# Reading an Antibody Interface on a Bacterial Isomerase

The target is 2-hydroxychromene-2-carboxylate isomerase from Actinomycetota, and the binder is an antibody Fv, a heavy and a light variable domain.

Target sequence: MAATLYFDLGSPYVYLAVERLARFDLGDVRLRPVSLGALFKYTGRSSWGLGPDREGGMAEVERRAAEYGLPPVRWPEGWPGNYLRANRACVAAEEAGRLEPFVTTALRLAFVEGADLGGEEAYLEAARLVGLDPEAVRVRIEEQELKDRLREYTDAAHASGVVGVPTVQVGETLFWGDDRLEAAAAAANSSNKGEN

Starting binder: VH: QVQLVQSGAEVKKPGSSVKVSCKVSGGTFNEYPYNWVRQAPGQGLEWMGRIDASNGYTNYAQKFQGRVTITADESTSTAYMELSSLRSEDTAVYYCARIDDYYGLGIWGQGTMVTVSS VL: DIQMTQSPSSLSASVGDRVTITCQASQDIDYDLNWYQHKPGKAPNLLISDADRLKTGVPSRFSGSGSGTHFTFTISSLQPEDIATYYCQHNPNNITVTFGQGTKLEIK

Backbone model:
Amino acid sequence: MAATLYFDLGSPYVYLAVERLARFDLGDVRLRPVSLGALFKYTGRSSWGLGPDREGGMAEVERRAAEYGLPPVRWPEGWPGNYLRANRACVAAEEAGRLEPFVTTALRLAFVEGADLGGEEAYLEAARLVGLDPEAVRVRIEEQELKDRLREYTDAAHASGVVGVPTVQVGETLFWGDDRLEAAAAAANSSNKGEN
Amino acid sequence: QVQLVQSGAEVKKPGSSVKVSCKVSGGTFNEYPYNWVRQAPGQGLEWMGRIDASNGYTNYAQKFQGRVTITADESTSTAYMELSSLRSEDTAVYYCARIDDYYGLGIWGQGTMVTVSS
Amino acid sequence: DIQMTQSPSSLSASVGDRVTITCQASQDIDYDLNWYQHKPGKAPNLLISDADRLKTGVPSRFSGSGSGTHFTFTISSLQPEDIATYYCQHNPNNITVTFGQGTKLEIK
């Protein structure tokens, strides 16, 4: 059964999940960009990165990165910021057939190199590194069709019950968190083995 | 249906404090944040702050930082806004408000007039 | 903080006129902009959420459009009961909420 990973490039937990996807038998995982800011509004939540849990949350991300064998996290200055244009760049990368390498590259620039994905320099560098034309991306992400598509992706995710990122969907079941990938893989394989 | 019922009008002296209550009925109190908005005579709407009733986290407008305290009491389903060190320019109608199923501030209390005069 | 700038600050129009009010945000806020009608002595009344989503029960002569930094609110055919002050508003859960300064609408 195909799985979908819902993500926003501003989330360090999305970085943790994306780096671990290949370790689990999830088959082909569809990556679907959403706006976490809109999901916060829909659910009445706010970012822990802006509240009193900021230091504790950052320490937990760093602990999980070490546990997973990933490089030390380097936090972008000004994190968390506004990642709407970076997430629209994911939609542009999807149109060009480069979504997976773009997402992986962008997340590493942000959380391994400390680049600010709220600034165009960082997400346009990710585009260049994966063979996209940065000027085409800069133009495309400001077009109404692309803004509308990110809105449609976000609304559809919320209608399916997605309230946060990363979330893996297998059929109608949702697995919210980078620490839920094993459970998601088990669900995907149970559906595939229902012929026994 | 959700209703927000605020405490009655108040007259206060400069330098004192006021605490306005906002009683919530007809819904789940902790499900959404509660916002406080005021309008002084001849002025526009001014957001003061909000509280997430599920975890107690607050956000305050910079103008009111240090003077405003927003709290929530789940046991009575009541949100409170306290404004200290009152001045005559704090004379205003104070509203509590919550998001509705359109995700805008669609549910409002009736407003509480606070008059600050010597 | 994000600033919301409305234009015009006031206007007069005749019954039946098309009325347009604009709102500009100091940074890209996607579709996260609402429009309110506020009449003296009453609580503000939400008309439009998320730039263009008309709340149930609001007359169809009201509409909104825009995304990013530039937003438009339109009354297609002004009615006498539309006398009010209109506000745009950005209402994020993760940062401060901002209202525009308001547009006072009067009938000639």

Binder residues carry the prefix H: (heavy chain) or L: (light chain); residues without a prefix belong to the target. Numbers simply count along each chain and follow no antibody numbering scheme. All structures and binding effects here come from computation, not from the bench.

## The site

The binder sits on a patch of helices and loops rich in positive charge: Lys41, Arg88, Lys147 and Arg151, with Asp148 and Asp155 among them. In the starting model, the light chain meets these charges with acids. L:Asp28 and L:Asp30 pair with Arg88, L:Asp32 and L:Asp50 with Lys41, and L:Asp52 with Arg151, while L:Arg53 reaches Asp155. L:Tyr31 lies among Gln144, Lys147, Asp148 and Arg151. The heavy chain covers the other side, with H:Tyr57 against Pro52 and H:Tyr103 against Lys41 and Tyr42.

Each mutant below carries one change and is compared with the parent, the best design so far.

## The third heavy loop and the light-chain rim

Q: H:Tyr103, in CDR-H3, lays its ring against Lys41 and Tyr42. Is H:Y103Q harmful or helpful?

A: Harmful, apparently; the mutant is predicted to bind worse, and the parent stays. H:Gln103 still rests on both residues and even hydrogen-bonds to the backbone of Tyr42. Losing the aromatic ring may cost more than the new bond returns.

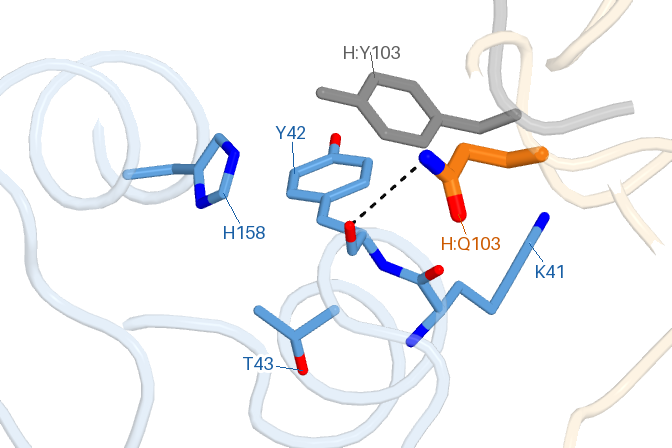
H:Y103Q beside the target's Lys41, Tyr42, Thr43 and His158, with the old side chain gray, the new one orange and the target's residues blue. Each close-up shows one of several predicted models, with close polar atoms joined by dashes; only those that persist from model to model count as bonds in the text.

Q: The same tyrosine can become a shorter amide. Does the H:Y103N mutant bind the target less or more avidly than the parent?

A: Less avidly, according to the model, so the parent is kept. H:Asn103 still touches Lys41 and Tyr42, but it is small and polar, and probably fills the space less well than the ring.

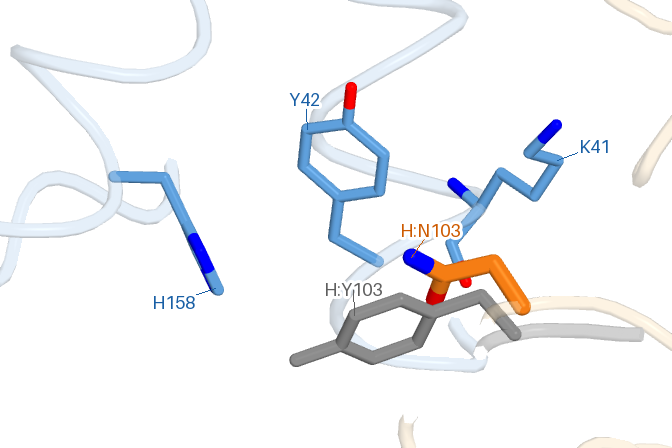
H:Y103N beside the target's Lys41, Tyr42 and His158.

Q: L:Arg53, in CDR-L2, forms a salt bridge with Asp155, though it also lies near the like-charged Arg151. Does L:R53E tend to improve or spoil binding?

A: It tends to spoil it, by prediction, and the parent stands. L:Glu53 pairs with Arg88 and Arg151 but now sits near Asp148, another acid, and the whole binder is placed differently. The lost pairing with Asp155 may matter, though the shift makes any single cause uncertain.

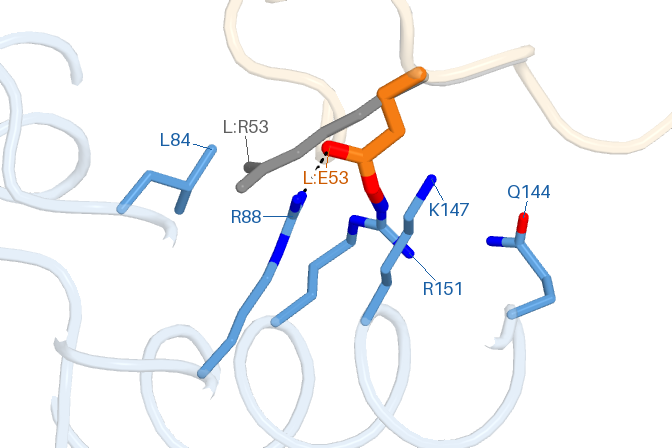
L:R53E beside the target's Leu84, Arg88, Gln144, Lys147 and Arg151, with the old binder laid onto the new arrangement.

Q: L:Ile29, in CDR-L1, only grazes Leu84. Does L:I29L make the association less stable?

A: Yes, less stable in the prediction; the parent is retained. L:Leu29 grazes Leu84 just as lightly, while at a distance H:Tyr57 loses its hydrogen bond to Asp53. The contacts at the changed position do not explain the result.

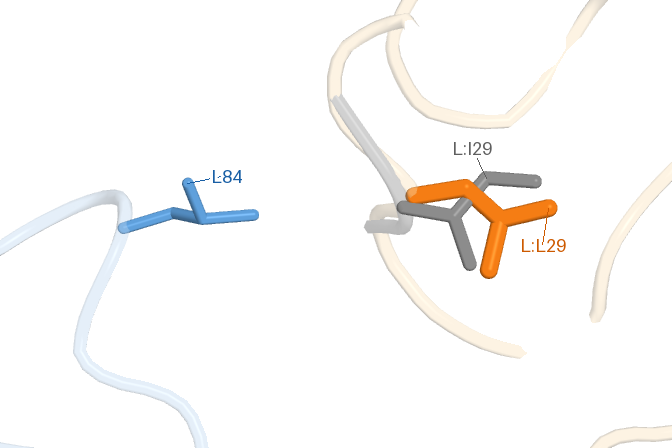
L:I29L beside the target's Leu84.

Q: H:Ile99, in CDR-H3, makes slight contact with Lys41. How does H:I99E change affinity for the target?

A: It probably lowers it, the model suggests, and the parent remains. Despite the opposite charge nearby, H:Glu99 holds no lasting contact with the target. A greasy side chain may suit this spot better than a charge without a firm partner.

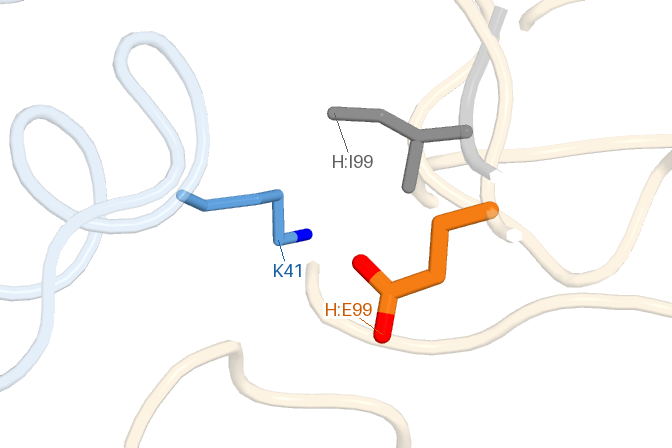
H:I99E beside the target's Lys41.

Q: Back at H:Tyr103, whose ring covers Lys41 and Tyr42, the change is now to an acid. How does binding shift, if at all, with H:Y103E?

A: It shifts downward, by prediction, so the parent is unchanged. H:Glu103 keeps no steady hold on the target. The ring's contacts are gone, and the negative charge does not secure Lys41 in return.

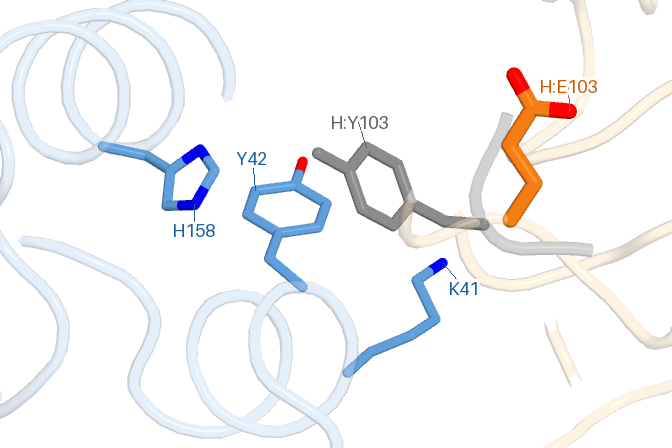
H:Y103E beside the target's Lys41, Tyr42 and His158.

Q: L:Asp52, in CDR-L2, forms a salt bridge with Arg151. Is L:D52L harmful or helpful?

A: Very harmful, apparently: predicted binding falls sharply, and the parent stays. The model finds no trustworthy placement for this mutant, so its contacts cannot be read. Leucine carries no charge to answer Arg151, which is a likely part of the loss.

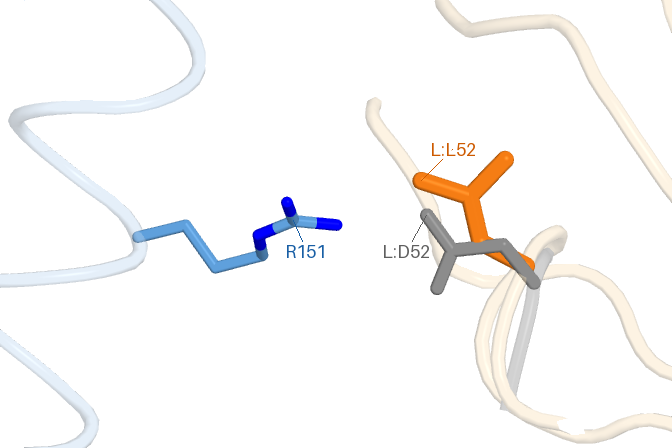
L:D52L beside the target's Arg151.

Q: H:Tyr103 can also give way to proline, a compact, nonpolar and rigid residue. Does the H:Y103P mutant bind less or more avidly than the parent?

A: Much more avidly, in the prediction, and it becomes the new parent. H:Pro103 still packs against Lys41 and Tyr42. Elsewhere, L:Asn93 now leans on Leu50 and L:Asn94 hydrogen-bonds to the backbone of Gly37, while H:Tyr57 gives up its bond to Asp53. Proline's stiffness may hold the loop in a favorable shape, something glutamine, asparagine and glutamate cannot offer.

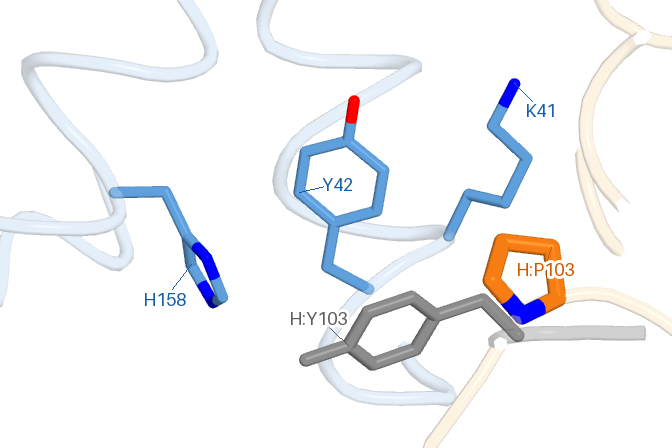
H:Y103P beside the target's Lys41, Tyr42 and His158.

## The second heavy loop

Q: H:Arg50, in CDR-H2, barely reaches Ser46. Does H:R50G tend to improve or spoil binding?

A: It tends to spoil it badly, by prediction, and the parent is kept. H:Gly50 has no steady contact, and the changes spread: H:Pro103 loses Lys41, as does L:Asp50, although H:Asp52 and H:Tyr57 gain new bonds. Since arginine touches so little here, its role is probably indirect, perhaps in supporting the loop that glycine leaves more flexible.

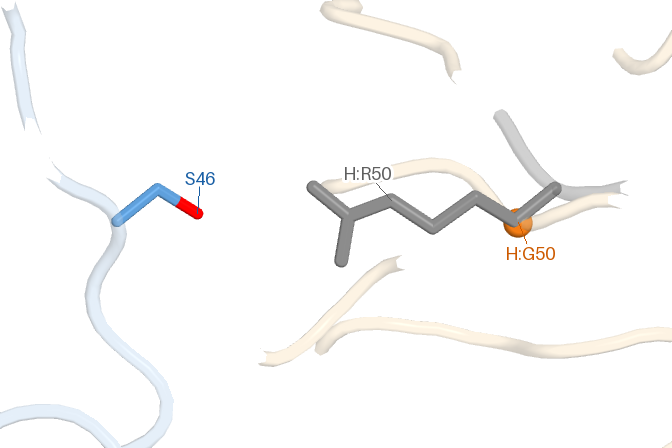
H:R50G beside the target's Ser46.

Q: H:Tyr57, also in CDR-H2, packs on Gly51 and Pro52, and in the current parent its hydroxyl has no hydrogen bond to the target. Does H:Y57F make the association less stable?

A: No, the association is predicted to become more stable, and the mutant is the new parent. H:Phe57 keeps the same packing. L:Asn91 and L:Asn94 gain hydrogen bonds, though L:Asp50 loses its salt bridge with Lys41. Removing a hydroxyl that has no partner on the target plausibly helps at this nonpolar contact.

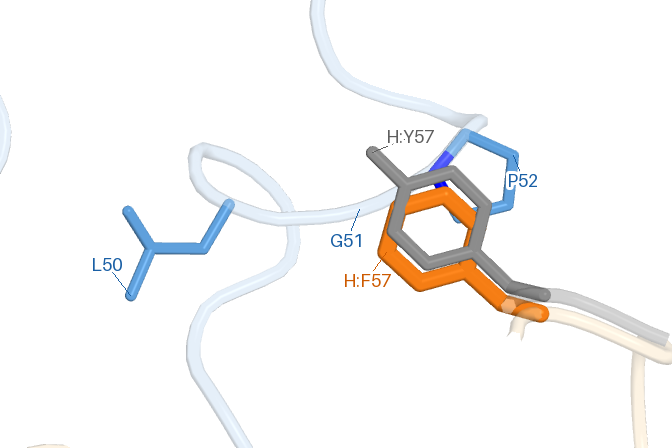
H:Y57F beside the target's Leu50, Gly51 and Pro52.

## The light-chain loops

Q: L:Tyr31, in CDR-L1, hydrogen-bonds to Gln144 and Asp148 and packs on Arg151. How does L:Y31F change affinity for the target?

A: It probably leaves it about the same, the model says, and the parent is not replaced. L:Phe31 loses the hydrogen bonds but packs on Lys147 and Arg151. The aromatic ring seems to do much of the work here.

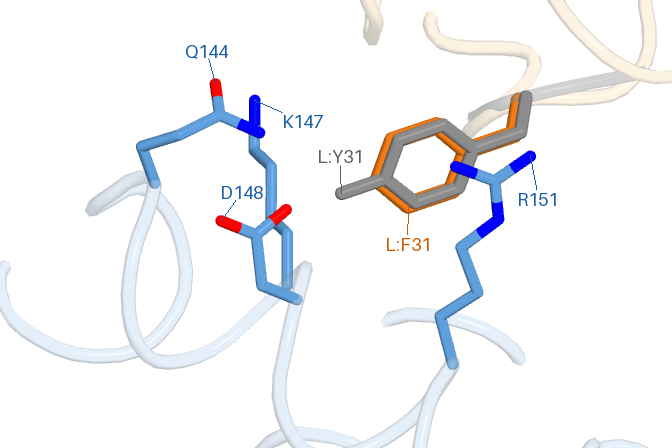
L:Y31F beside the target's Gln144, Lys147, Asp148 and Arg151.

Q: L:Asp28, in CDR-L1, makes salt bridges with Arg85 and Arg88, though the acid Glu142 is close. How does binding shift, if at all, with L:D28G?

A: It shifts steeply downward, by prediction, and the parent stays. L:Gly28 only brushes Asn82. L:Asp50 regains Lys41, but that evidently does not make up for the loss. The missing negative charge between two arginines is the likely reason.

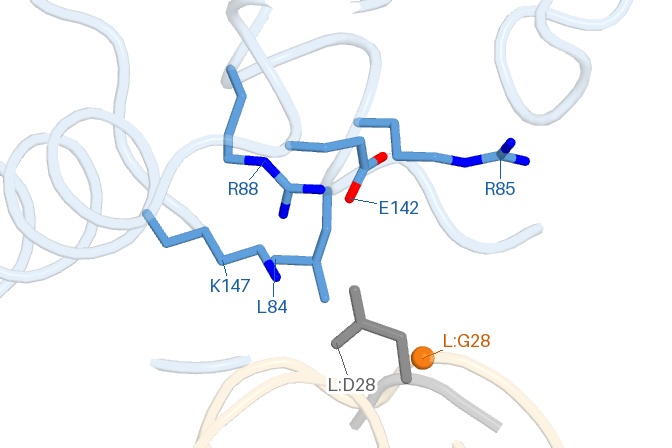
L:D28G beside the target's Leu84, Arg85, Arg88, Glu142 and Lys147.

Q: L:Arg53, in CDR-L2, now hydrogen-bonds to Tyr42 as well as pairing with Asp155. Is L:R53G harmful or helpful?

A: Strongly harmful, apparently, in the computed comparison; the parent holds. L:Gly53 makes no lasting contact with the target, and L:Asn91 and L:Asn94 lose hydrogen bonds too. With no side chain, glycine can replace neither the charge nor the reach of arginine.

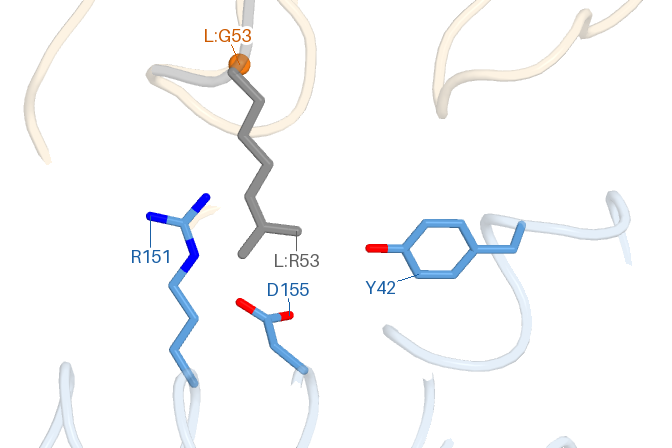
L:R53G beside the target's Tyr42, Arg151 and Asp155.

Q: L:Ile95, in CDR-L3, packs on Ser46 and Leu50. Does the L:I95L mutant bind less or more avidly than the parent?

A: Far less avidly, the model predicts, so the parent is retained. L:Leu95 has no steady contact with the target, and the neighboring L:Asn93 and L:Asn94 rearrange their contacts. The two side chains are equally greasy and equal in size, so the difference in shape is the likelier cause.

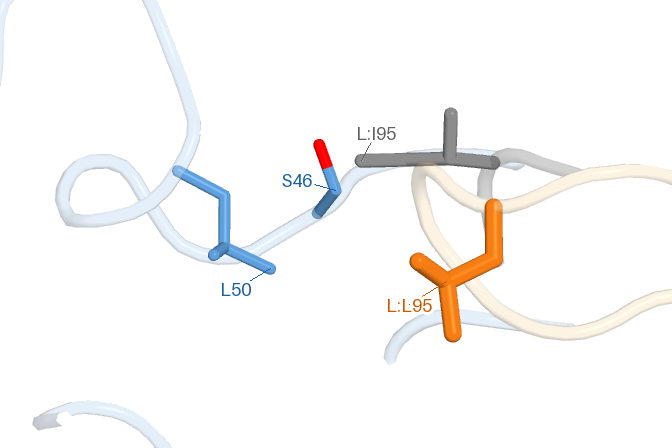
L:I95L beside the target's Ser46 and Leu50.

## CDR-H3 and CDR-L1 revisited

Q: H:Tyr102, in CDR-H3, lightly touches Lys41 and Tyr42. Does H:Y102E tend to improve or spoil binding?

A: It tends to improve it, by prediction, and the mutant becomes the new parent. H:Glu102 touches the same two residues just as lightly, so the contacts alone do not explain the gain. A negative charge near Lys41 may help at a distance, but no salt bridge is seen.

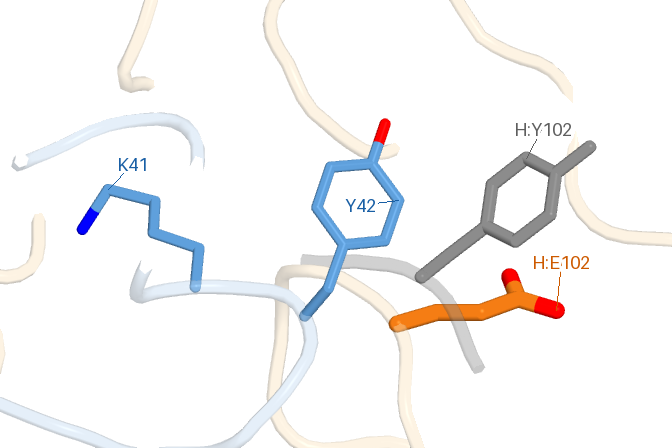
H:Y102E beside the target's Lys41 and Tyr42.

Q: L:Asp30, in CDR-L1, packs on Leu84 and forms a salt bridge with Arg88. Does L:D30K make the association less stable?

A: Yes, much less stable in the prediction, and the parent stays. The model reaches no dependable placement, so no new contacts can be described. Lysine has the same charge as Arg88, so repulsion probably replaces attraction.

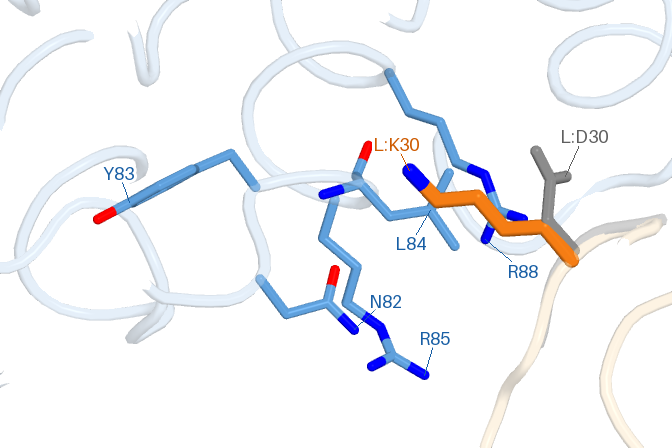
L:D30K beside the target's Asn82, Tyr83, Leu84, Arg85 and Arg88, with the mutant laid onto the parent's arrangement.

## The final design

The best design overall carries H:Y57F/H:Y102E/H:Y103P and is predicted to bind far better than the starting one.

Final binder: VH: QVQLVQSGAEVKKPGSSVKVSCKVSGGTFNEYPYNWVRQAPGQGLEWMGRIDASNGFTNYAQKFQGRVTITADESTSTAYMELSSLRSEDTAVYYCARIDDEPGLGIWGQGTMVTVSS VL: DIQMTQSPSSLSASVGDRVTITCQASQDIDYDLNWYQHKPGKAPNLLISDADRLKTGVPSRFSGSGSGTHFTFTISSLQPEDIATYYCQHNPNNITVTFGQGTKLEIK

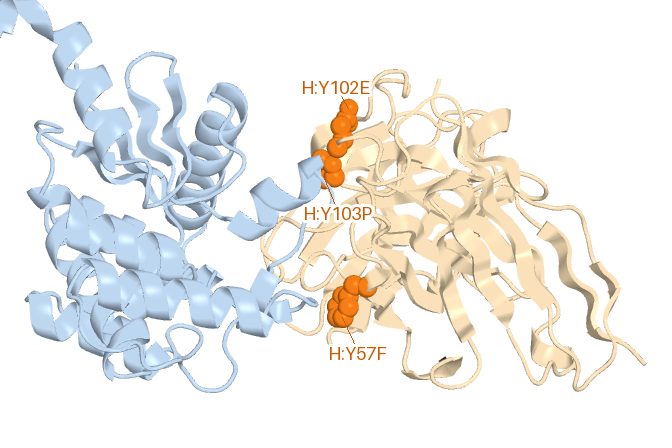
The whole final complex, with the target pale blue, the binder pale orange and the side chains that differ from the start shown as orange spheres.

## What this target wants from a binder

The predictions favor a light chain that answers the target's positive patch with acids. L:Asp28 faces Arg85 and Arg88, L:Asp30 faces Arg88, and L:Asp52 faces Arg151; removing or reversing these charges is predicted to cost a great deal. The pattern inverts at L:53, where arginine pairs with Asp155 and both glutamate and glycine do worse. At L:31 an aromatic ring appears to suffice, with or without the hydroxyl.

The heavy chain does best with compact, nonpolar contacts: phenylalanine at H:57 against Gly51 and Pro52, and proline at H:103 against Lys41 and Tyr42. Polar or acidic replacements at H:103 are predicted to weaken binding, even when they keep touching the same residues. L:Ile95 fits against Ser46 and Leu50 in a way leucine does not.

Acids near Lys41 are no general remedy. Glutamate is favored at H:102 but not at H:99 or H:103, so position matters as much as charge. Residues that barely touch the target deserve care too: changing H:Arg50 to glycine or L:Ile29 to leucine is predicted to hurt, for reasons the contacts do not settle.